User: What is the target?

Reply: It is a YHS domain protein from Microbulbifer, possibly just one domain of the full protein.

User: Here is the target sequence: MADDSQPKASPVQSAAISSDKNVYSHFFRDALKGADVVAYYSLKPGEKAVKGSASITYEWGDVTWRFATRENRNLFAADPAKYVPAYGGHCAYAMSKGFEAPPRPDSWVIIDGKLYLNNNAKSFEIWERDTAGNISKADEAWMEINSEE

And here is the starting design, a 92-residue minibinder: GPSPADRARLERIAELREEVIRLARRLHRVVARKGRKSPEGKRTYARSMEALQERFDLGADEQVFRLHALIRKMRLSKDPRERERLLRRIRQ

Folding the sequences together gives this model.
Amino acid sequence: MADDSQPKASPVQSAAISSDKNVYSHFFRDALKGADVVAYYSLKPGEKAVKGSASITYEWGDVTWRFATRENRNLFAADPAKYVPAYGGHCAYAMSKGFEAPPRPDSWVIIDGKLYLNNNAKSFEIWERDTAGNISKADEAWMEINSEE
Amino acid sequence: GPSPADRARLERIAELREEVIRLARRLHRVVARKGRKSPEGKRTYARSMEALQERFDLGADEQVFRLHALIRKMRLSKDPRERERLLRRIRQ
Repeated sequence: MADDSQPKASPVQSAAISSDKNVYSHFFRDALKGADVVAYYSLKPGEKAVKGSASITYEWGDVTWRFATRENRNLFAADPAKYVPAYGGHCAYAMSKGFEAPPRPDSWVIIDGKLYLNNNAKSFEIWERDTAGNISKADEAWMEINSEE
Repeated sequence: GPSPADRARLERIAELREEVIRLARRLHRVVARKGRKSPEGKRTYARSMEALQERFDLGADEQVFRLHALIRKMRLSKDPRERERLLRRIRQ
């Protein structure tokens, strides 16, 4: 039965890096391994990801997004592009090499209002050495991947 | 010598390399016979990427980036001779 109670997502005309295509998912298509994507924007640097509840979800980008609170789900539904991580949540370092690698939810940073994830501390350390250059390479790679289908 | 955990990790990395090579050979055939966008083409590529993702998680990042680049180029190439050359490089 369709979930008619799900809030309707707002139209989003953001850059291709915020596309609803190729969102990373894990078992049963859970975005970010079940981490609450909205919660990151309330965390201090270095804090652990907040786990979402299986009972508080929203379907977007052909994956299930889990949230710790209904408020967070509703914020996401109103403006998904504001919260969706760069590269669909794939590792930012690997994306600078054109490779869609899984993230680890605790390996994150927010730069200019955009959430970036990495696979581990090693990837994050290497990536940080040239954040602007690596973002530029990853943005180009991500756009190319999305144009390939 | 290396810990039992390190030995298991390295063994898994090697197993995954062999799996990636088997999947690349299959992908080469499927692209030629059915096309990269066919259901089998998509499944085979997805399985290749999953194996590479596990190798990346285990710390084989440079090897993963090389194999990924070759497999991606092979999958996208419309030239059968180029695909064959790329498959040989993948197997090296």

Where does it sit?

Reply: The site includes the target's loop residues Cys91, Gly98 to Pro102, Asn119 and Glu149, and its helical residues Tyr93, Ala94, Lys97, Lys122, Ser123, Glu144 and Glu148. The binder faces it mainly with helices 2 and 3. Every structure and outcome here is computed, and none is measured in an assay.

User: In binder helix 2, Leu52 rests on the target's Phe99, and Phe56 on Cys91, Ala94, Phe99, Ala101 and Asn119. True or false: Leu52Glu/Phe56Ile would favor binding.

Reply: False; predicted binding is far worse, and no reliable pose emerges. Putting a charge beside Phe99 and removing an aromatic ring could each spoil the nonpolar packing.

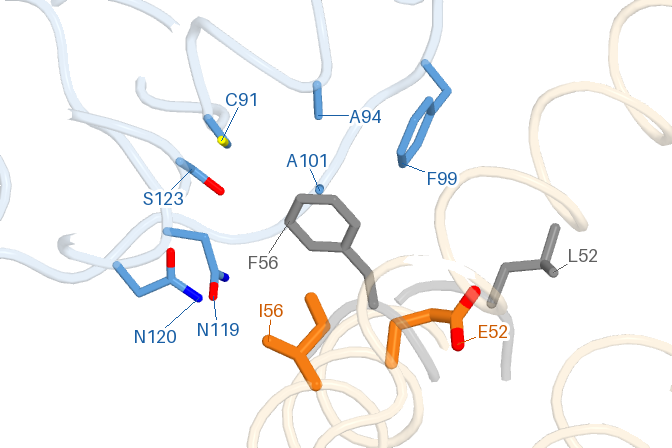
Leu52Glu/Phe56Ile near the target's Ala94, Phe99 and Ala101, with old side chains gray, new ones orange and target residues blue. Each close-up shows one of several predicted models, with close polar atoms joined by dashes; the text goes by what most predictions agree on, which may be fewer bonds.

User: Binder Gln53, in helix 2, touches the target's Phe99 and Pro102 and hydrogen-bonds to the Glu100 backbone. Does Gln53Lys/Phe56Ser impair binding?

Reply: Yes, severely in the prediction, which finds no convincing placement. Small, polar serine probably leaves the space of the Phe56 ring unfilled, though the lysine may contribute.

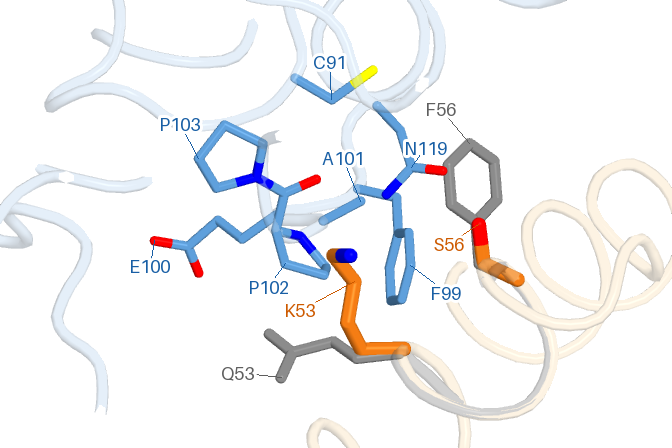
Gln53Lys/Phe56Ser overlaid on the earlier pose, near target Phe99, Glu100 and Pro102.

User: Arg36, in a binder loop, forms a salt bridge with the target's Glu149. Is Arg36Leu/Phe56Leu something I'd regret ordering?

Reply: Probably; modelled binding falls sharply and the pose is uncertain. Leucine cannot make that salt bridge, and at 56 it may be a poor substitute for a broad, flat ring despite being hydrophobic.

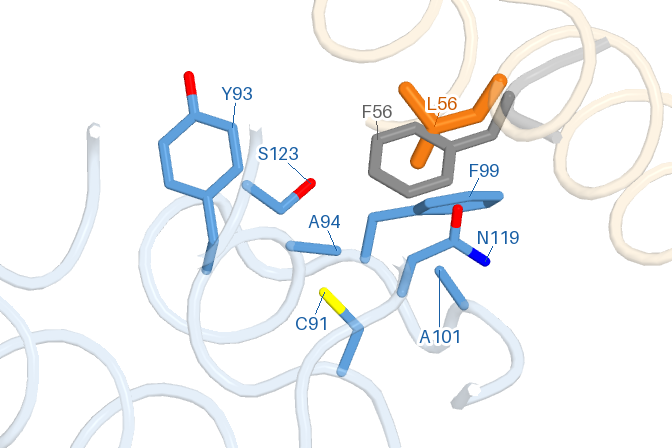
Phe56Leu overlaid on the earlier pose, near target Ala94, Phe99 and Ala101.

User: Phe65, in binder helix 3, lies against the target's Tyr93, Ala94, Lys97 and Phe99. What would you anticipate from Phe56Asn/Phe65Trp?

Reply: A steep predicted decline, without a dependable pose. Asparagine brings a polar amide to a largely nonpolar patch, and tryptophan may be too bulky, but their effects cannot be separated.

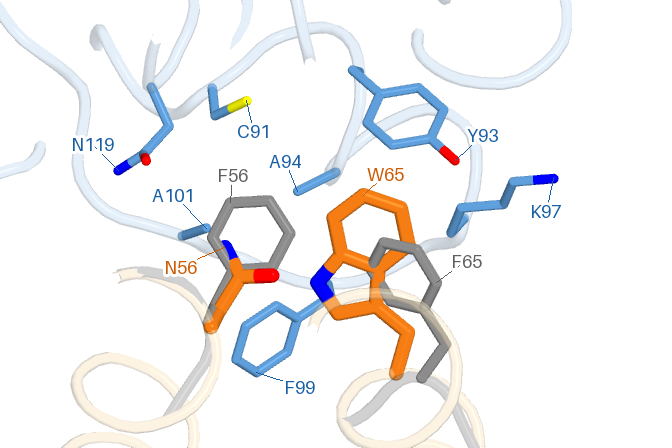
Phe56Asn/Phe65Trp overlaid on the earlier pose, near target Tyr93, Ala94, Lys97 and Phe99.

User: Binder loop residue Lys37 grazes the target's Glu149, while Arg72 in helix 3 forms salt bridges with Glu144 and Glu148. What is predicted for Lys37Val/Arg72Phe?

Reply: Decline. It is a large one, leaving no trustworthy pose. Both mutations remove positive charge facing an acidic patch, and I suspect the Arg72 bridges are the greater loss.

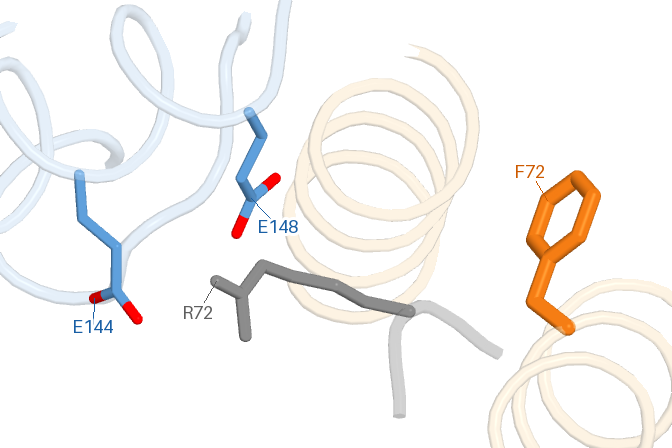
Arg72Phe overlaid on the earlier pose, near target Glu144 and Glu148.

User: Leu76, in binder helix 3, only brushes the target's Glu148. What's the verdict on Arg36Asn/Leu76Lys, which also replaces the partner of Glu149?

Reply: Unfavorable: weaker predicted binding. Lys76 gains a salt bridge with Glu148, but Asn36 has no lasting target contact, and binder Asp61 loses its bridge to the target's Lys122. The new charge pair apparently fails to cover the losses.

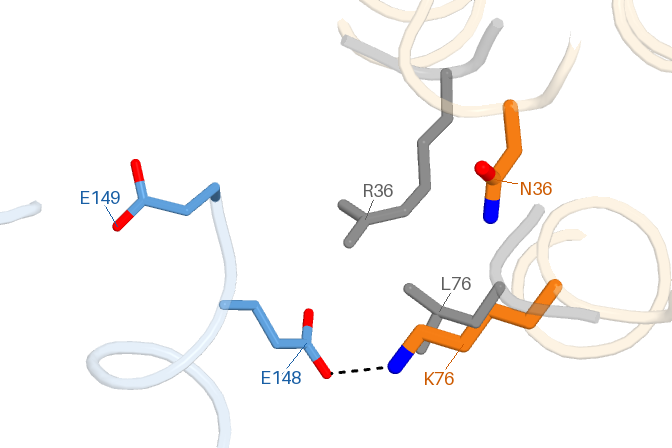
Arg36Asn/Leu76Lys near target Glu148 and Glu149.

User: True or false: Arg36Ala/Arg72Tyr, replacing the arginines paired with the target's Glu149, Glu144 and Glu148, would favor binding.

Reply: False; it strongly disfavors computed binding, and the binder has no clear placement. Neither alanine nor tyrosine is positively charged, so the acidic patch presumably goes unmatched.

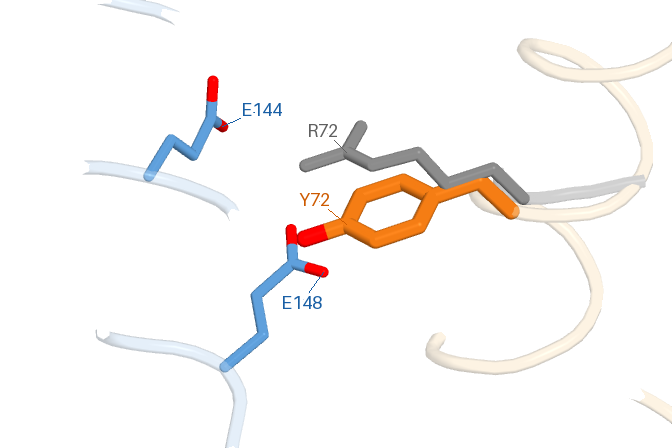
Arg72Tyr overlaid on the earlier pose, near target Glu144 and Glu148.

User: Asp57, in binder helix 2, forms a salt bridge with the target's Arg104 and a hydrogen bond with Asn119. Does Leu52Asn/Asp57Pro, which also alters a Phe99 contact, impair binding?

Reply: Yes, predicted binding is badly impaired, with no settled pose. Proline lacks the backbone hydrogen a helix needs and may distort helix 2, while asparagine is a poor match for the Phe99 ring.

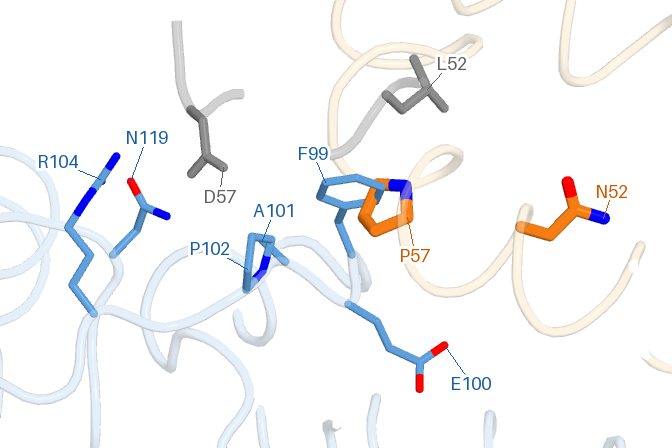
Leu52Asn/Asp57Pro overlaid on the earlier pose, near target Phe99, Arg104 and Asn119.

User: His68, in binder helix 3, leans on the target's Phe99, as Phe56 does. Would I regret ordering Phe56Asn/His68Met?

Reply: Probably; expected binding is much worse, and no credible pose appears. Every mutant replacing Phe56 has fared this way, which suggests the ring matters, although each carries a second mutation.

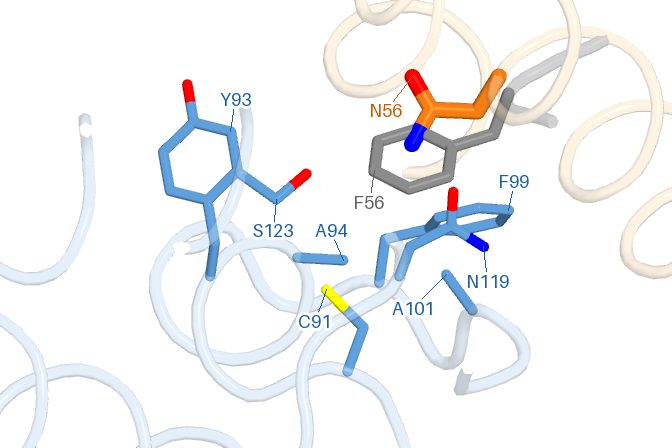
Phe56Asn overlaid on the earlier pose, near target Ala94, Phe99 and Ala101.

User: What would you anticipate from Gln53Val/Asp57Leu? The old residues make polar contacts with the target's Glu100 backbone, Arg104 and Asn119.

Reply: A predicted improvement, so this becomes the best design so far. Val53 keeps the packing on Phe99 and Pro102, and Leu57 also settles against Pro102. Those polar contacts disappear, as does the contact of binder Phe56 with Cys91. Covering the nonpolar proline ring may be worth more than polar bonds that compete with water.

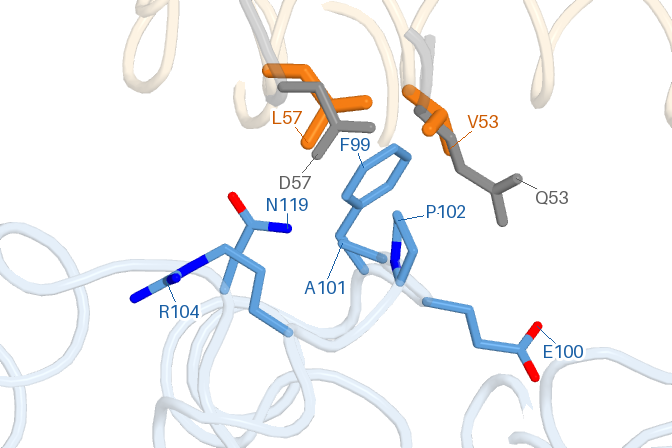
Gln53Val/Asp57Leu near target Phe99, Pro102, Arg104 and Asn119.

User: In helix 2 of that design, Ser48 has no persistent target contact and Met49 skims the target's Phe99. A verdict on the prediction on Ser48Thr/Met49Arg?

Reply: Improvement. Both mutations carry forward. Arg49 forms a salt bridge with the target's Glu100, and binder Leu76 now rests on Glu148. Thr48 still makes no regular contact, so the new charge pair is the likelier cause.

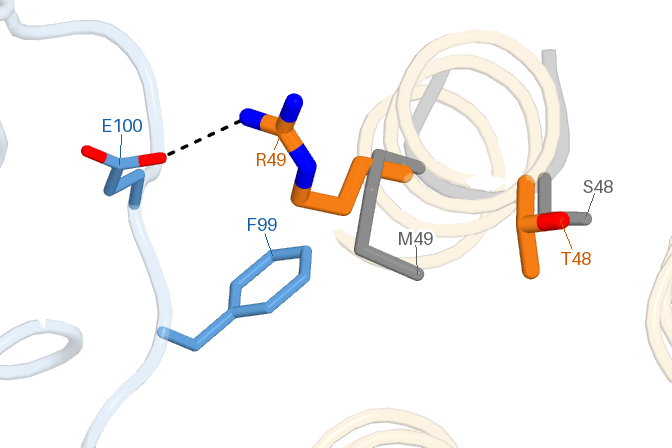
Ser48Thr/Met49Arg near target Phe99 and Glu100.

User: Here Asp61, in binder helix 3, only lightly touches the target's Tyr93 and Lys122, and Arg36 pairs with Glu149. What's the verdict on Arg36Lys/Asp61Met?

Reply: Unfavorable: far weaker computed binding, with no reliable pose. Lysine keeps the charge but has less reach and hydrogen-bonding capacity than arginine, and methionine removes a negative charge near Lys122. These modest contacts don't fully explain so large a drop.

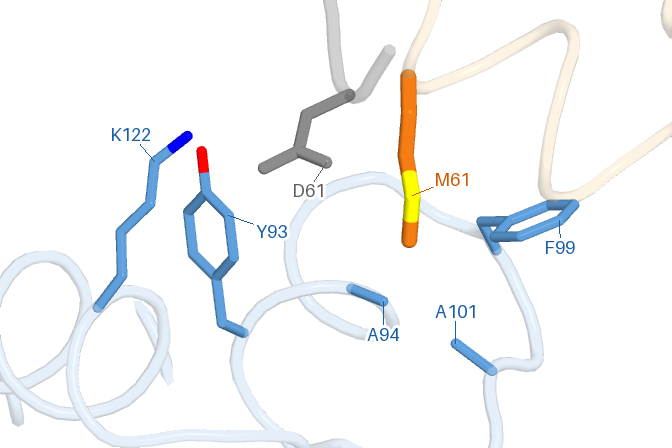
Asp61Met overlaid on the earlier pose, near target Tyr93 and Lys122.

User: True or false: relative to the best design so far, Arg49Leu/Leu57Gln would favor binding. Those residues currently meet the target's Glu100 and Pro102, respectively.

Reply: False; it is predicted to disfavor binding. Leu49 just grazes Phe99, and Gln57 hardly reaches Pro102 and Asn119. Losing both the salt bridge and the nonpolar cover on the proline plausibly accounts for it.

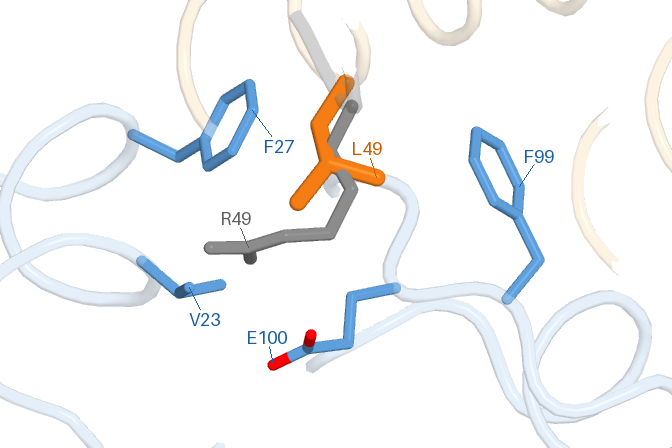
Arg49Leu near target Phe99 and Glu100.

User: Glu50 and Arg55, in binder helix 2, make no sustained contact with the target. Does Glu50Ala/Arg55Met impair binding?

Reply: No, it improves predicted binding, giving a new best design so far. Neither new residue engages the target, so contacts don't explain the gain. Alanine and methionine both suit helices and might steady helix 2, but that is conjecture.

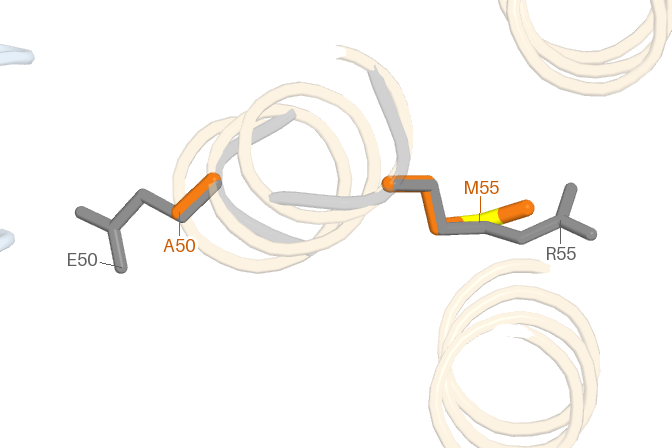
Glu50Ala/Arg55Met with the old binder overlaid on the new pose and no target residue near enough to draw.

User: Binder Arg49 pairs with the target's Glu100, and Val53 sits against Phe99 and Pro102. Is Arg49Met/Val53Glu an order I'd regret?

Reply: Probably; modelled binding gets worse. Met49 only brushes Phe99, and Glu53 keeps Pro102 but loses Phe99. Farther away, binder Arg36 loses a hydrogen bond to the Glu148 backbone, and Leu76 its packing on that residue. Removing a positive charge and adding a negative one near Glu100 likely hurts.

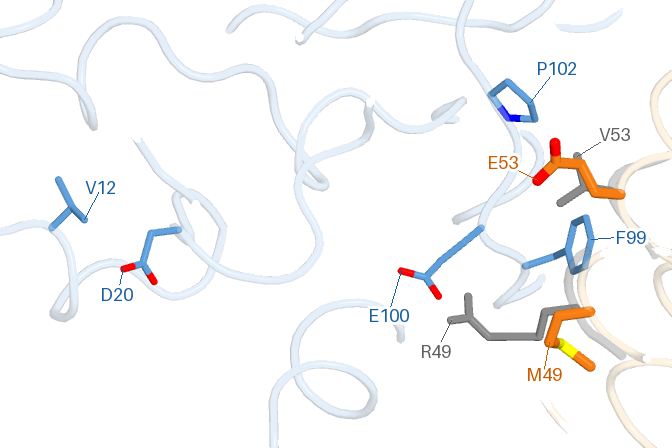
Arg49Met/Val53Glu near target Phe99, Glu100 and Pro102.

User: Binder Phe65 contacts the target's Tyr93, Ala94, Lys97 and Phe99, and Leu76 rests on Glu148. What would you anticipate from Phe65Gln/Leu76Asp?

Reply: A large predicted decline, with no convincing pose. Glutamine probably cannot replace the ring's packing, and aspartate could be repelled by Glu148.

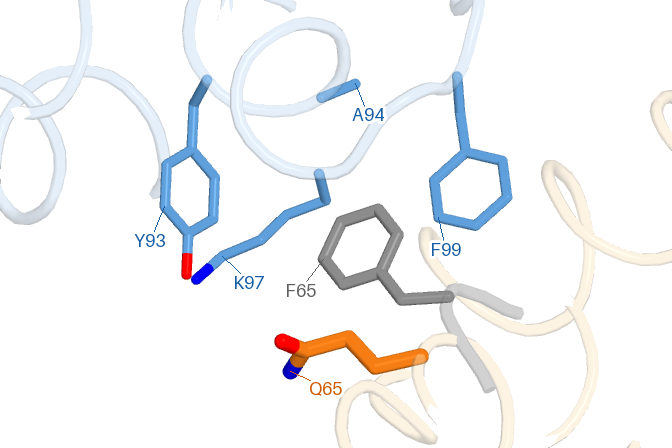
Phe65Gln near target Tyr93, Ala94, Lys97 and Phe99.

User: Which design is best overall?

Reply: The one carrying Ser48Thr/Met49Arg/Glu50Ala/Gln53Val/Arg55Met/Asp57Leu. Its predicted binding is far better than the starting design's, and its interface is modelled with confidence.

Its sequence is: GPSPADRARLERIAELREEVIRLARRLHRVVARKGRKSPEGKRTYARTRAALVEMFLLGADEQVFRLHALIRKMRLSKDPRERERLLRRIRQ

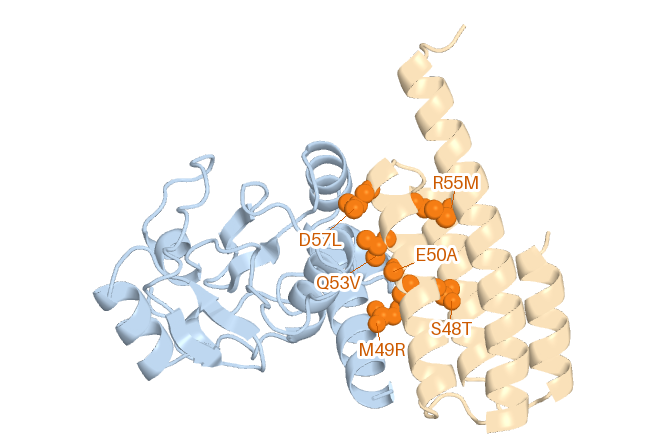
The whole final complex, with the target pale blue, the binder pale orange and side chains that differ from the start as orange spheres.

User: So what does this target want from a binder?

Reply: The predictions favor a largely nonpolar face around the target's Phe99, supplied by binder Leu52, Val53, Phe56, Val64, Phe65 and His68. Phenylalanine is favored at 56 and 65, where the rings also reach Ala94 and its neighbors, and aliphatic side chains at 53 and 57 cover the target's Pro102.

Around that core they favor complementary charge. Binder Arg49 pairs with Glu100, Asp61 with Lys122, Arg72 with Glu144 and Glu148, and Arg75 with Glu148. Binder Arg36 hydrogen-bonds to the backbone of Glu148, and Leu76 packs against that residue.

They disfavor smaller or polar replacements for the two phenylalanines, polar residues at 52, proline in helix 2, acids near the target's glutamates, and giving up arginine at 36, 49 or 72. Since every mutant changes two residues, each single-position preference remains an inference.